Engineer: The target is an antibiotic biosynthesis monooxygenase from Gemmobacter, and the site is a mostly helical surface with some loop residues. The binder is a nanobody, numbered sequentially along its chain.

Target: MLAKIYNLRFQNLNDARHAATYISEGMGGLVGELNISGLTVLLRKEGVVQAIARFDTQEDFVRVQNKRPDVISLLQKRFPCMIEDIAAVTVYSYEREAVSTV

Starting nanobody: QVQLQESGGGLVQPGGSLRLSCAASGLISRFNIASWYRQAPGKERELVATTYTRTGITQYADSVKGRFTISRDNAKNTVSLQMNSLKPEDTAVYYCNLVRFRSDTSDEYWGQGTQVTVSS

Co-folded model of the target and the binder:
Amino acid sequence: MLAKIYNLRFQNLNDARHAATYISEGMGGLVGELNISGLTVLLRKEGVVQAIARFDTQEDFVRVQNKRPDVISLLQKRFPCMIEDIAAVTVYSYEREAVSTV
Amino acid sequence: QVQLQESGGGLVQPGGSLRLSCAASGLISRFNIASWYRQAPGKERELVATTYTRTGITQYADSVKGRFTISRDNAKNTVSLQMNSLKPEDTAVYYCNLVRFRSDTSDEYWGQGTQVTVSS
Repeated sequence: MLAKIYNLRFQNLNDARHAATYISEGMGGLVGELNISGLTVLLRKEGVVQAIARFDTQEDFVRVQNKRPDVISLLQKRFPCMIEDIAAVTVYSYEREAVSTV
Repeated sequence: QVQLQESGGGLVQPGGSLRLSCAASGLISRFNIASWYRQAPGKERELVATTYTRTGITQYADSVKGRFTISRDNAKNTVSLQMNSLKPEDTAVYYCNLVRFRSDTSDEYWGQGTQVTVSS
């Protein structure tokens, strides 16, 4: 099980807040196409957004390893930021199952 | 190729209002994001307002929050920016921007821009 982590450092918290929504809408809309098994987007007070995409297979991971998704790349034109791409192995993951609503 | 055309710019006194409109040659509902940018002479282009198609979430630059409203009209196939309480600092060329996210290469389109001038 593999993970791709995008650490994005923005000039200020306001940009980071807006960018977190951008990434959530963009990457969230691509989870099916990229076969992402889990997606977490975190906003930190230091003006940092962390996007963590998990994959069940190496084949799915390699696609994003070979080419950064345009959602992430186009963001820099929208909000100046520094981007760090990190590959990782998912050693443990727990998610409480969501309660169904009517 | 989708072509974008802005309209509604012009000269207005401080405190006045203008409504910008962006018409697209293709369906705007197929795009994930619609935005308005502006660029004043000698300054970098800045994001003014954004709307997300799926959720309807809107976001604004702090400098325009509470004065500007972005909206979509799928029936008219337009994106609009209502600009109230205009200030001289709002003087710029305003650009419409549409983005459709794709896994390989996303589509991004820009209009030609419309001039907004706020002056006494």

Analyst: The structures are models, and every verdict on binding is a prediction drawn from them rather than a measurement.

Engineer: The first step is Ser35Tyr/Tyr52Lys. Ser35 in CDR1 hydrogen-bonds to target Arg78, while Tyr52 in CDR2 rests against target Thr21, Tyr22 and Glu25. Is this predicted to improve on the start?

Analyst: No, it is a large step backward, so the start remains the running best. No reliable bound arrangement emerges, and neither substitution can be blamed individually.

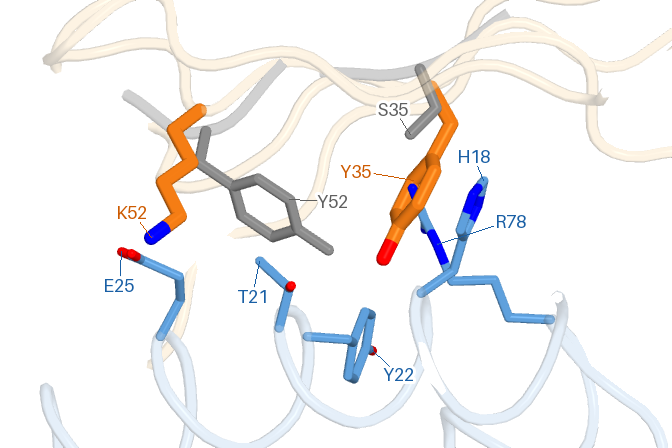
Ser35Tyr/Tyr52Lys overlaid on the earlier pose, with old side chains gray, new ones orange, and target His18, Thr21, Tyr22, Glu25 and Arg78 blue. Each close-up shows one of several predicted models, with close polar atoms joined by dashes; some don't hold up in repeat predictions, and the text doesn't count them.

Engineer: Arg102 in CDR3 only grazes target Leu30 and Glu33. Does Arg102Ser strengthen or weaken the complex?

Analyst: It is predicted to strengthen it, and is kept. Serine grazes the same residues, while binder Ser106 gains contact with target Leu74. Shedding a long, little-used side chain may let the loop settle better.

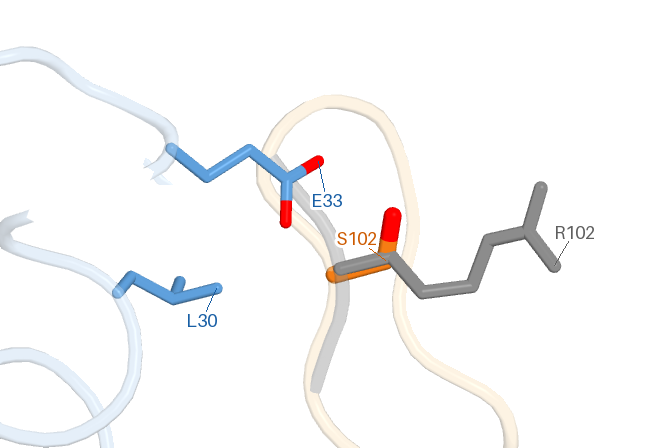
Arg102Ser beside target Leu30 and Glu33.

Engineer: Arg54 in CDR2 forms a salt bridge with target Glu25, and Thr105 in CDR3 brushes target Asp70. Would one expect Arg54Trp/Thr105Ala to bind less well than the running best?

Analyst: Yes, weaker binding is predicted, so both are dropped. Trp54 lies against Glu25 and bonds to it through its backbone, while Ala105 stays marginal. Losing the charge pair is a plausible cause, though it is not isolated.

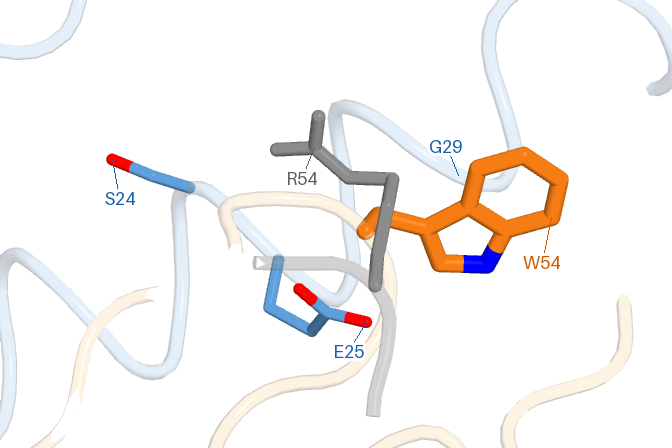
Arg54Trp with target Ser24, Glu25 and Gly29.

Engineer: Ile33 in CDR1 sits against target Tyr22. How does Ile33Val look for binding?

Analyst: Promising: predicted binding improves, and valine carries forward. It keeps the Tyr22 contact with one carbon fewer, and the contacts do not explain the gain.

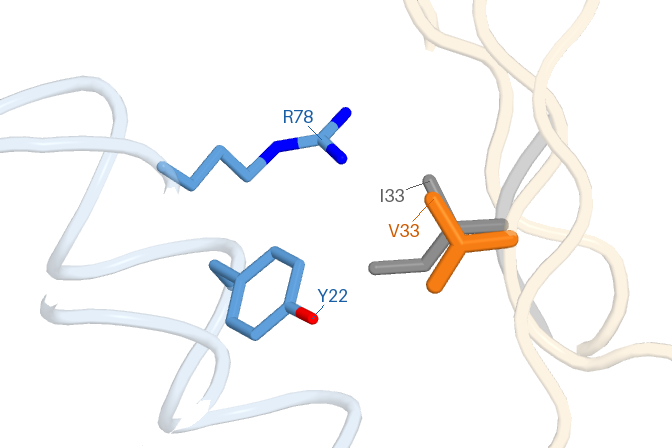
Ile33Val near target Tyr22 and Arg78.

Engineer: Gln59 in CDR2 touches target His18 and hydrogen-bonds to target Thr21, while Asn97 in CDR3 just reaches target Arg78. Is Gln59Ile/Asn97Asp predicted to be an improvement?

Analyst: No, it is roughly equal and is not adopted. Asp97 gains a salt bridge with Arg78, but Ile59 retains only His18. Gain and loss may cancel, although contacts also shift elsewhere.

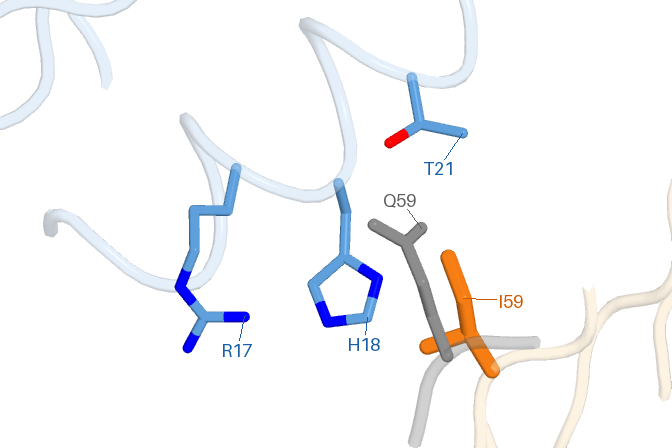
Gln59Ile with target Arg17, His18 and Thr21.

Engineer: Binder Ser102 lightly touches target Leu30 and Glu33. Does Ser102Val strengthen or weaken the complex?

Analyst: It weakens the modelled complex, so serine stays. Valine grazes only Leu30, and binder Phe101 loses target Leu74. Since serine outdoes both arginine and valine, a small polar residue may suit the loop's shape here.

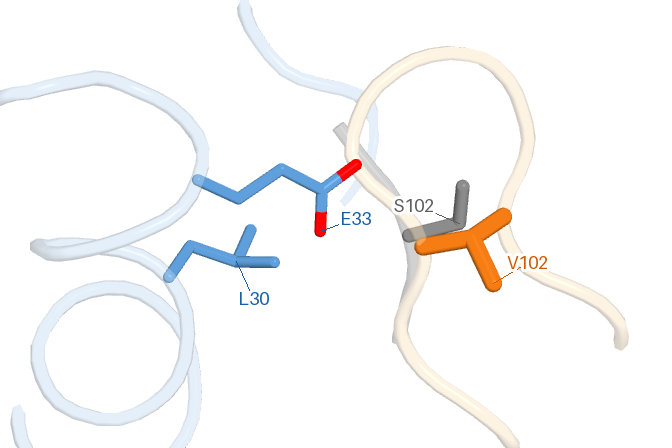
Ser102Val beside target Leu30 and Glu33.

Engineer: Binder Tyr52 covers target Thr21, Tyr22 and Glu25, and hydrogen-bonds to the Tyr22 backbone. Is weaker binding predicted for Tyr52Ala?

Analyst: Yes, far weaker binding is predicted, and tyrosine stays. Alanine reaches only Glu25, and binder Arg54 loses its salt bridge to that residue. A methyl group probably cannot replace the ring's broad contact with the helix.

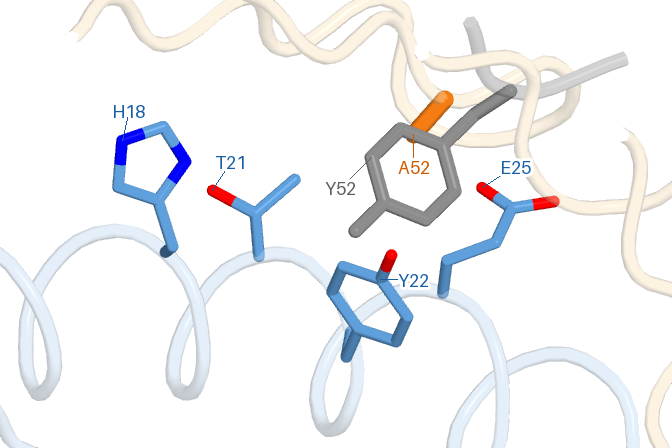
Tyr52Ala with target His18, Thr21, Tyr22 and Glu25.

Engineer: Tyr52Ser keeps a hydroxyl but removes the ring from that same target patch. How does it look?

Analyst: Very poor: predicted binding deteriorates sharply, and it is discarded. There is no dependable pose to inspect, but the result suggests that a hydroxyl on a short side chain is not enough.

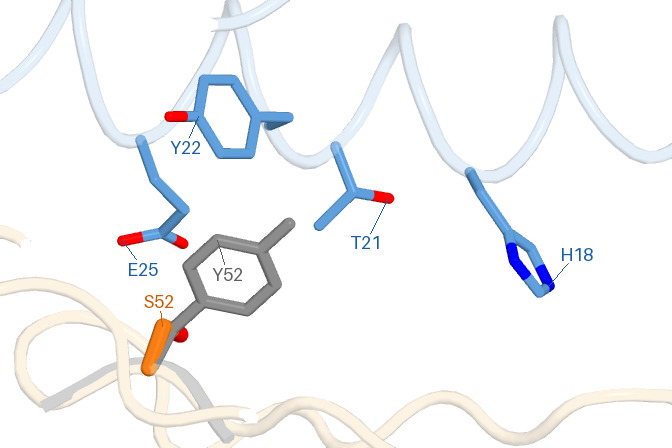
Tyr52Ser overlaid on the earlier pose, with target His18, Thr21, Tyr22 and Glu25.

Engineer: In CDR2, Thr50 hydrogen-bonds to target Arg78 and Ile57 leans on target Thr21. Is Thr50Gln/Ile57Lys predicted to improve on the running best?

Analyst: No, it is a major setback, and neither is kept. Gln50 merely skims target Tyr22 and Arg78, and Lys57 skims target Thr21 and Glu25. The longer side chains seem to fit less closely, but their effects cannot be separated.

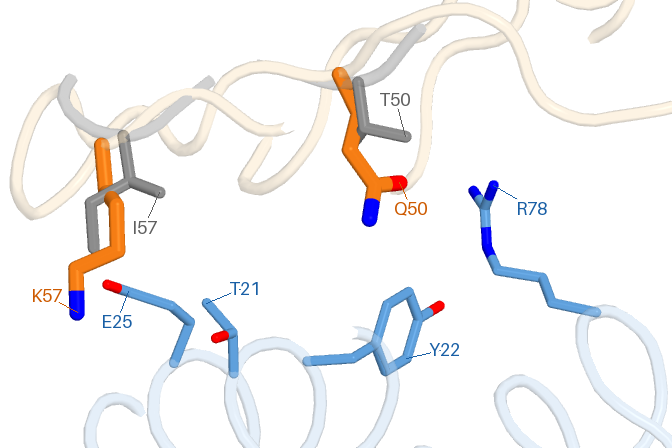
Thr50Gln/Ile57Lys with target Thr21, Tyr22, Glu25 and Arg78.

Engineer: Phe101 in CDR3 nestles among target Tyr22, Gly26, Val71 and Leu74. Does Phe101Tyr strengthen or weaken the complex?

Analyst: It is predicted to weaken it, so phenylalanine stays. Tyrosine keeps those contacts, adds target Leu30 and hydrogen-bonds to Tyr22, but binder Tyr37 loses its bond to target Arg78. Burying a hydroxyl in this largely nonpolar patch may cost more than the new bond repays.

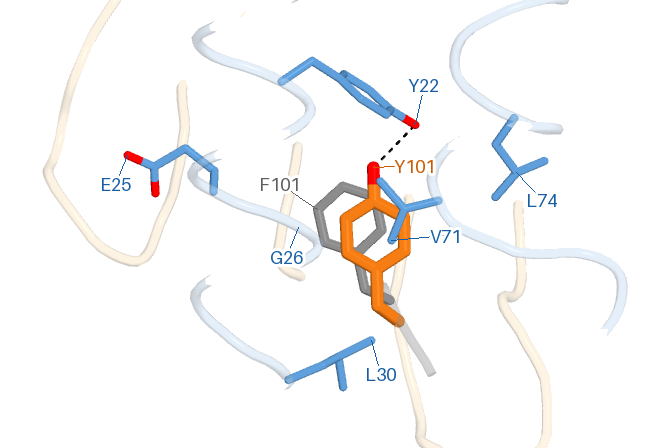
Phe101Tyr among target Tyr22, Gly26, Leu30, Val71 and Leu74.

Engineer: Binder Ser35 bonds to target Arg78, while Ser103 in CDR3 bonds to target Glu33 and touches target Leu34. Would one expect Ser35Ile/Ser103Asp to bind less well?

Analyst: Yes, weaker binding is predicted, and the pair is dropped. Ile35 touches Arg78 without the hydrogen bond, and Asp103 puts negative charge beside Glu33. Either could be responsible.

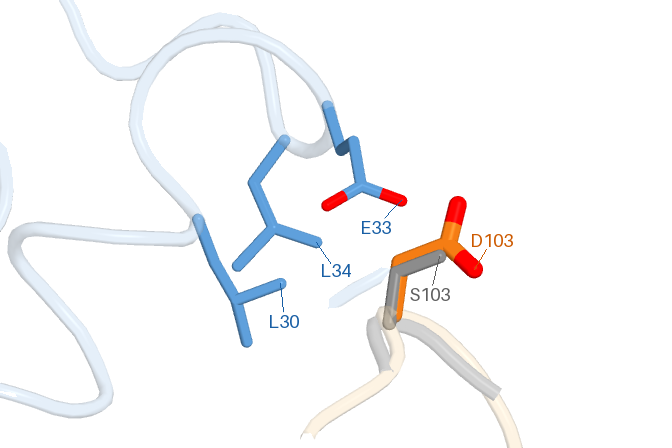
Ser103Asp with target Leu30, Glu33 and Leu34.

Engineer: Ser106 in CDR3 hydrogen-bonds through its backbone to target Asp70. How does Ser106Val look?

Analyst: Poor: computed binding deteriorates, so it is set aside. Valine lies against target Asp70 and Leu74 without that bond, and binder Ser35 and Arg54 lose their original polar links to the target. The branched side chain may shift how the nanobody sits.

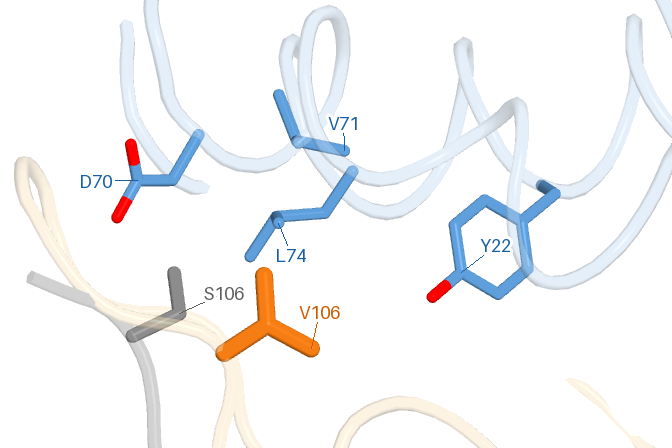
Ser106Val with target Tyr22, Asp70, Val71 and Leu74.

Engineer: Tyr52Lys now comes alone, replacing the ring over target Thr21, Tyr22 and Glu25. Is it predicted to be an improvement?

Analyst: No, it is far worse, and tyrosine remains. Lysine hydrogen-bonds to Thr21 and touches Glu25, but forms no salt bridge and misses Tyr22. Together with alanine and serine, it points to a need for the aromatic ring.

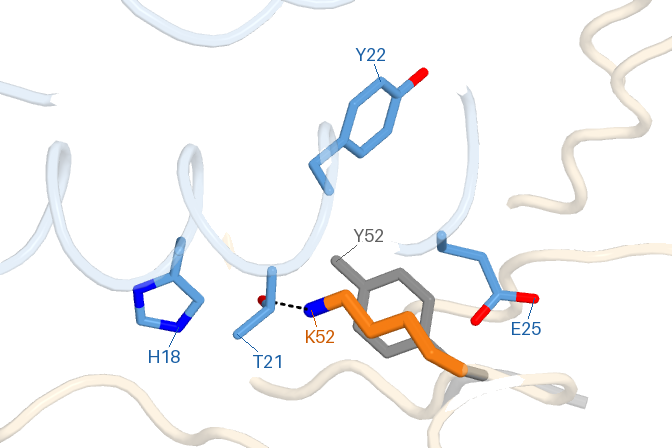
Tyr52Lys with target His18, Thr21, Tyr22 and Glu25.

Engineer: Ser35Asn puts an amide in place of the hydroxyl bonded to target Arg78. Does it strengthen or weaken the complex?

Analyst: It greatly weakens the modelled complex and is dropped. Asparagine still bonds to Arg78, but binder Tyr37 no longer does, and binder Glu108 loses its salt bridge with target Lys77. There may be little room here for anything larger than serine.

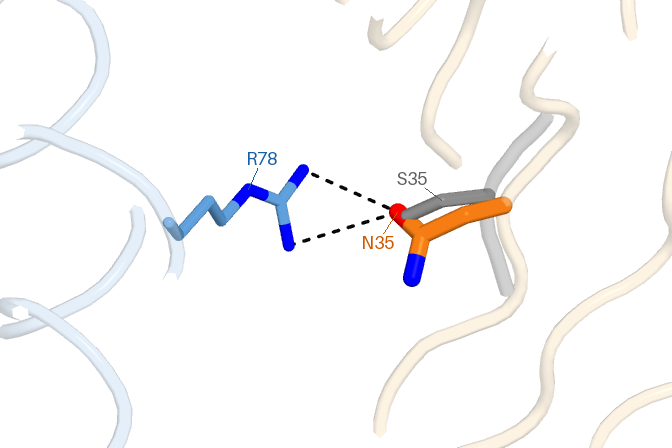
Ser35Asn beside target Arg78.

Engineer: In CDR3, Ser106 has its backbone bond to target Asp70, while Glu108 touches target Leu74 and pairs with target Lys77. Would one expect Ser106Tyr/Glu108Ala to bind less well?

Analyst: Yes, much weaker binding is predicted, so neither carries forward. Tyr106 meets Leu74 but lacks the Asp70 bond, and Ala108 makes no lasting contact. The lost salt bridge may matter, but so may the added bulk.

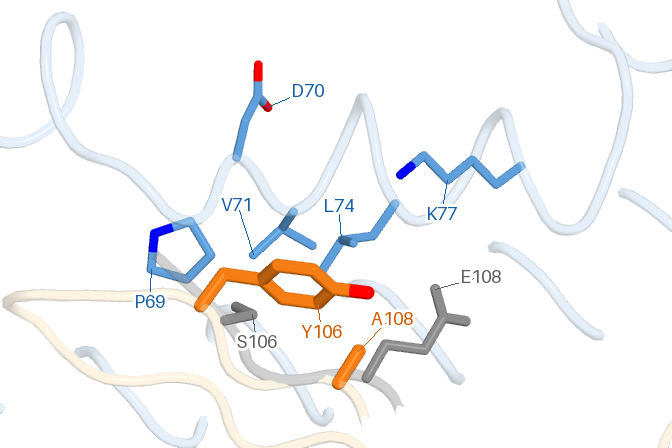
Ser106Tyr/Glu108Ala with target Pro69, Asp70, Val71, Leu74 and Lys77.

Engineer: Binder Gln59 lies against target His18 and Thr21, hydrogen-bonding to the latter. How does Gln59Ser look?

Analyst: Poor: predicted binding declines, and glutamine stays. Serine scarcely reaches His18, and binder Arg54 loses its salt bridge. The side chain is probably too short to span the gap to Thr21.

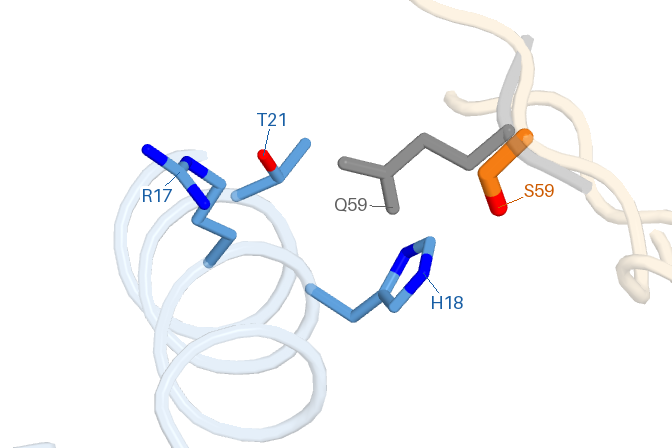
Gln59Ser with target Arg17, His18 and Thr21.

Engineer: Binder Ser103 contacts target Glu33 and Leu34, and binder Ser106 bonds to target Asp70. Is Ser103Ala/Ser106Asp predicted to improve on the running best?

Analyst: Yes, it is an improvement, and both are kept. Ala103 makes only glancing contacts. Asp106 forms a salt bridge with target Lys67, bonds to the backbones of target Pro69 and Val71, and rests against target Asp70 and Leu74. This network plausibly outweighs binder Phe101 losing Val71 and Leu74, though neither substitution can take sole credit.

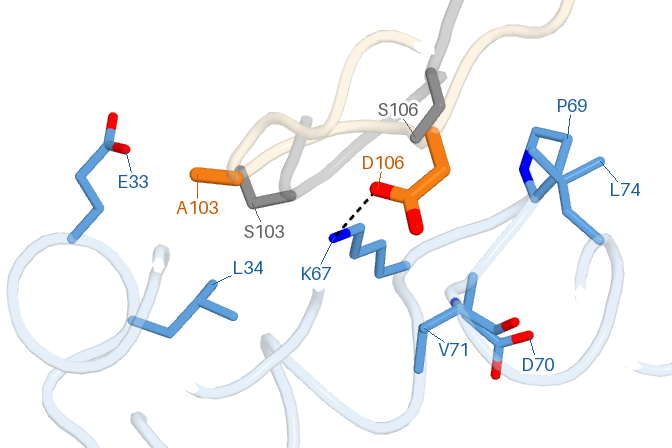
Ser103Ala/Ser106Asp with target Glu33, Leu34, Lys67, Pro69, Asp70, Val71 and Leu74.

Engineer: Asp106Glu lengthens the residue linked to target Lys67, Pro69 and Val71. Does it strengthen or weaken the complex?

Analyst: It is predicted to weaken it severely, so aspartate stays. Glutamate bonds to target Tyr22 and touches target Leu74, but the earlier links vanish, and binder Thr105 loses target Arg68 and Pro69. With the charge unchanged, length is the likely cause.

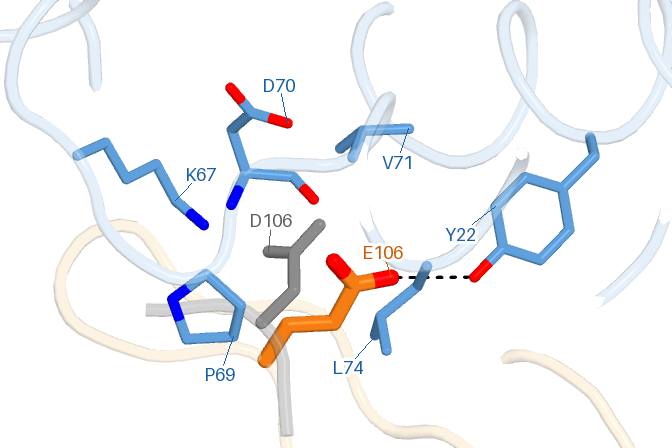
Asp106Glu with target Tyr22, Lys67, Pro69, Asp70, Val71 and Leu74.

Engineer: Which design is best overall?

Analyst: It is Ile33Val/Arg102Ser/Ser103Ala/Ser106Asp, predicted to bind far better than the start, with a confidently modelled interface.

Final nanobody: QVQLQESGGGLVQPGGSLRLSCAASGLISRFNVASWYRQAPGKERELVATTYTRTGITQYADSVKGRFTISRDNAKNTVSLQMNSLKPEDTAVYYCNLVRFSADTDDEYWGQGTQVTVSS

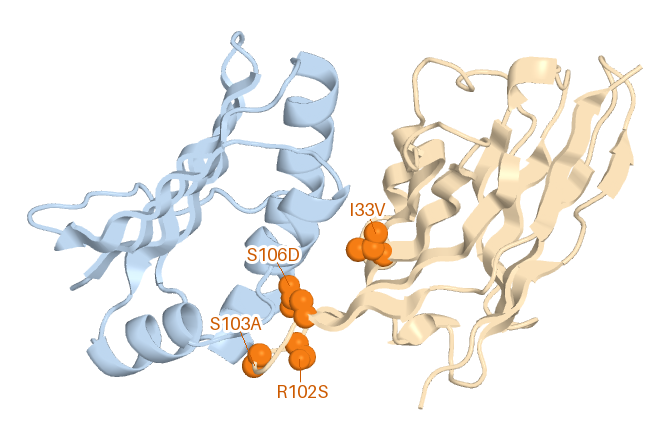
The whole final complex, with the target pale blue, the binder pale orange, and side chains that differ from the start as orange spheres.

Engineer: What does this target want from a binder?

Analyst: The predictions favor two aromatic anchors: binder Tyr52 across target Thr21, Tyr22 and Glu25, and binder Phe101 against target Tyr22, Gly26 and Leu30. Polar partners surround them. Binder Arg54 pairs with target Glu25, binder Glu108 with target Lys77, and binder Gln59 reaches target Thr21 alongside the binder's nonpolar Ile57. Target Arg78 is met by the binder's compact Ser35, Thr50 and Asn97.

They also favor valine at binder position 33, serine at 102, and alanine at 103 together with aspartate at 106, whose short acidic side chain engages target Lys67.

On the binder, they argue against removing the ring at 52, adding a hydroxyl at 101, enlarging 35 or 102, shortening 59 to serine, or putting valine or glutamate at 106. Paired substitutions suggest, less firmly, keeping the salt bridges at 54 and 108 and avoiding an acid beside target Glu33. A new contact is not enough by itself, since several variants gain one while losing others and are predicted to bind less well.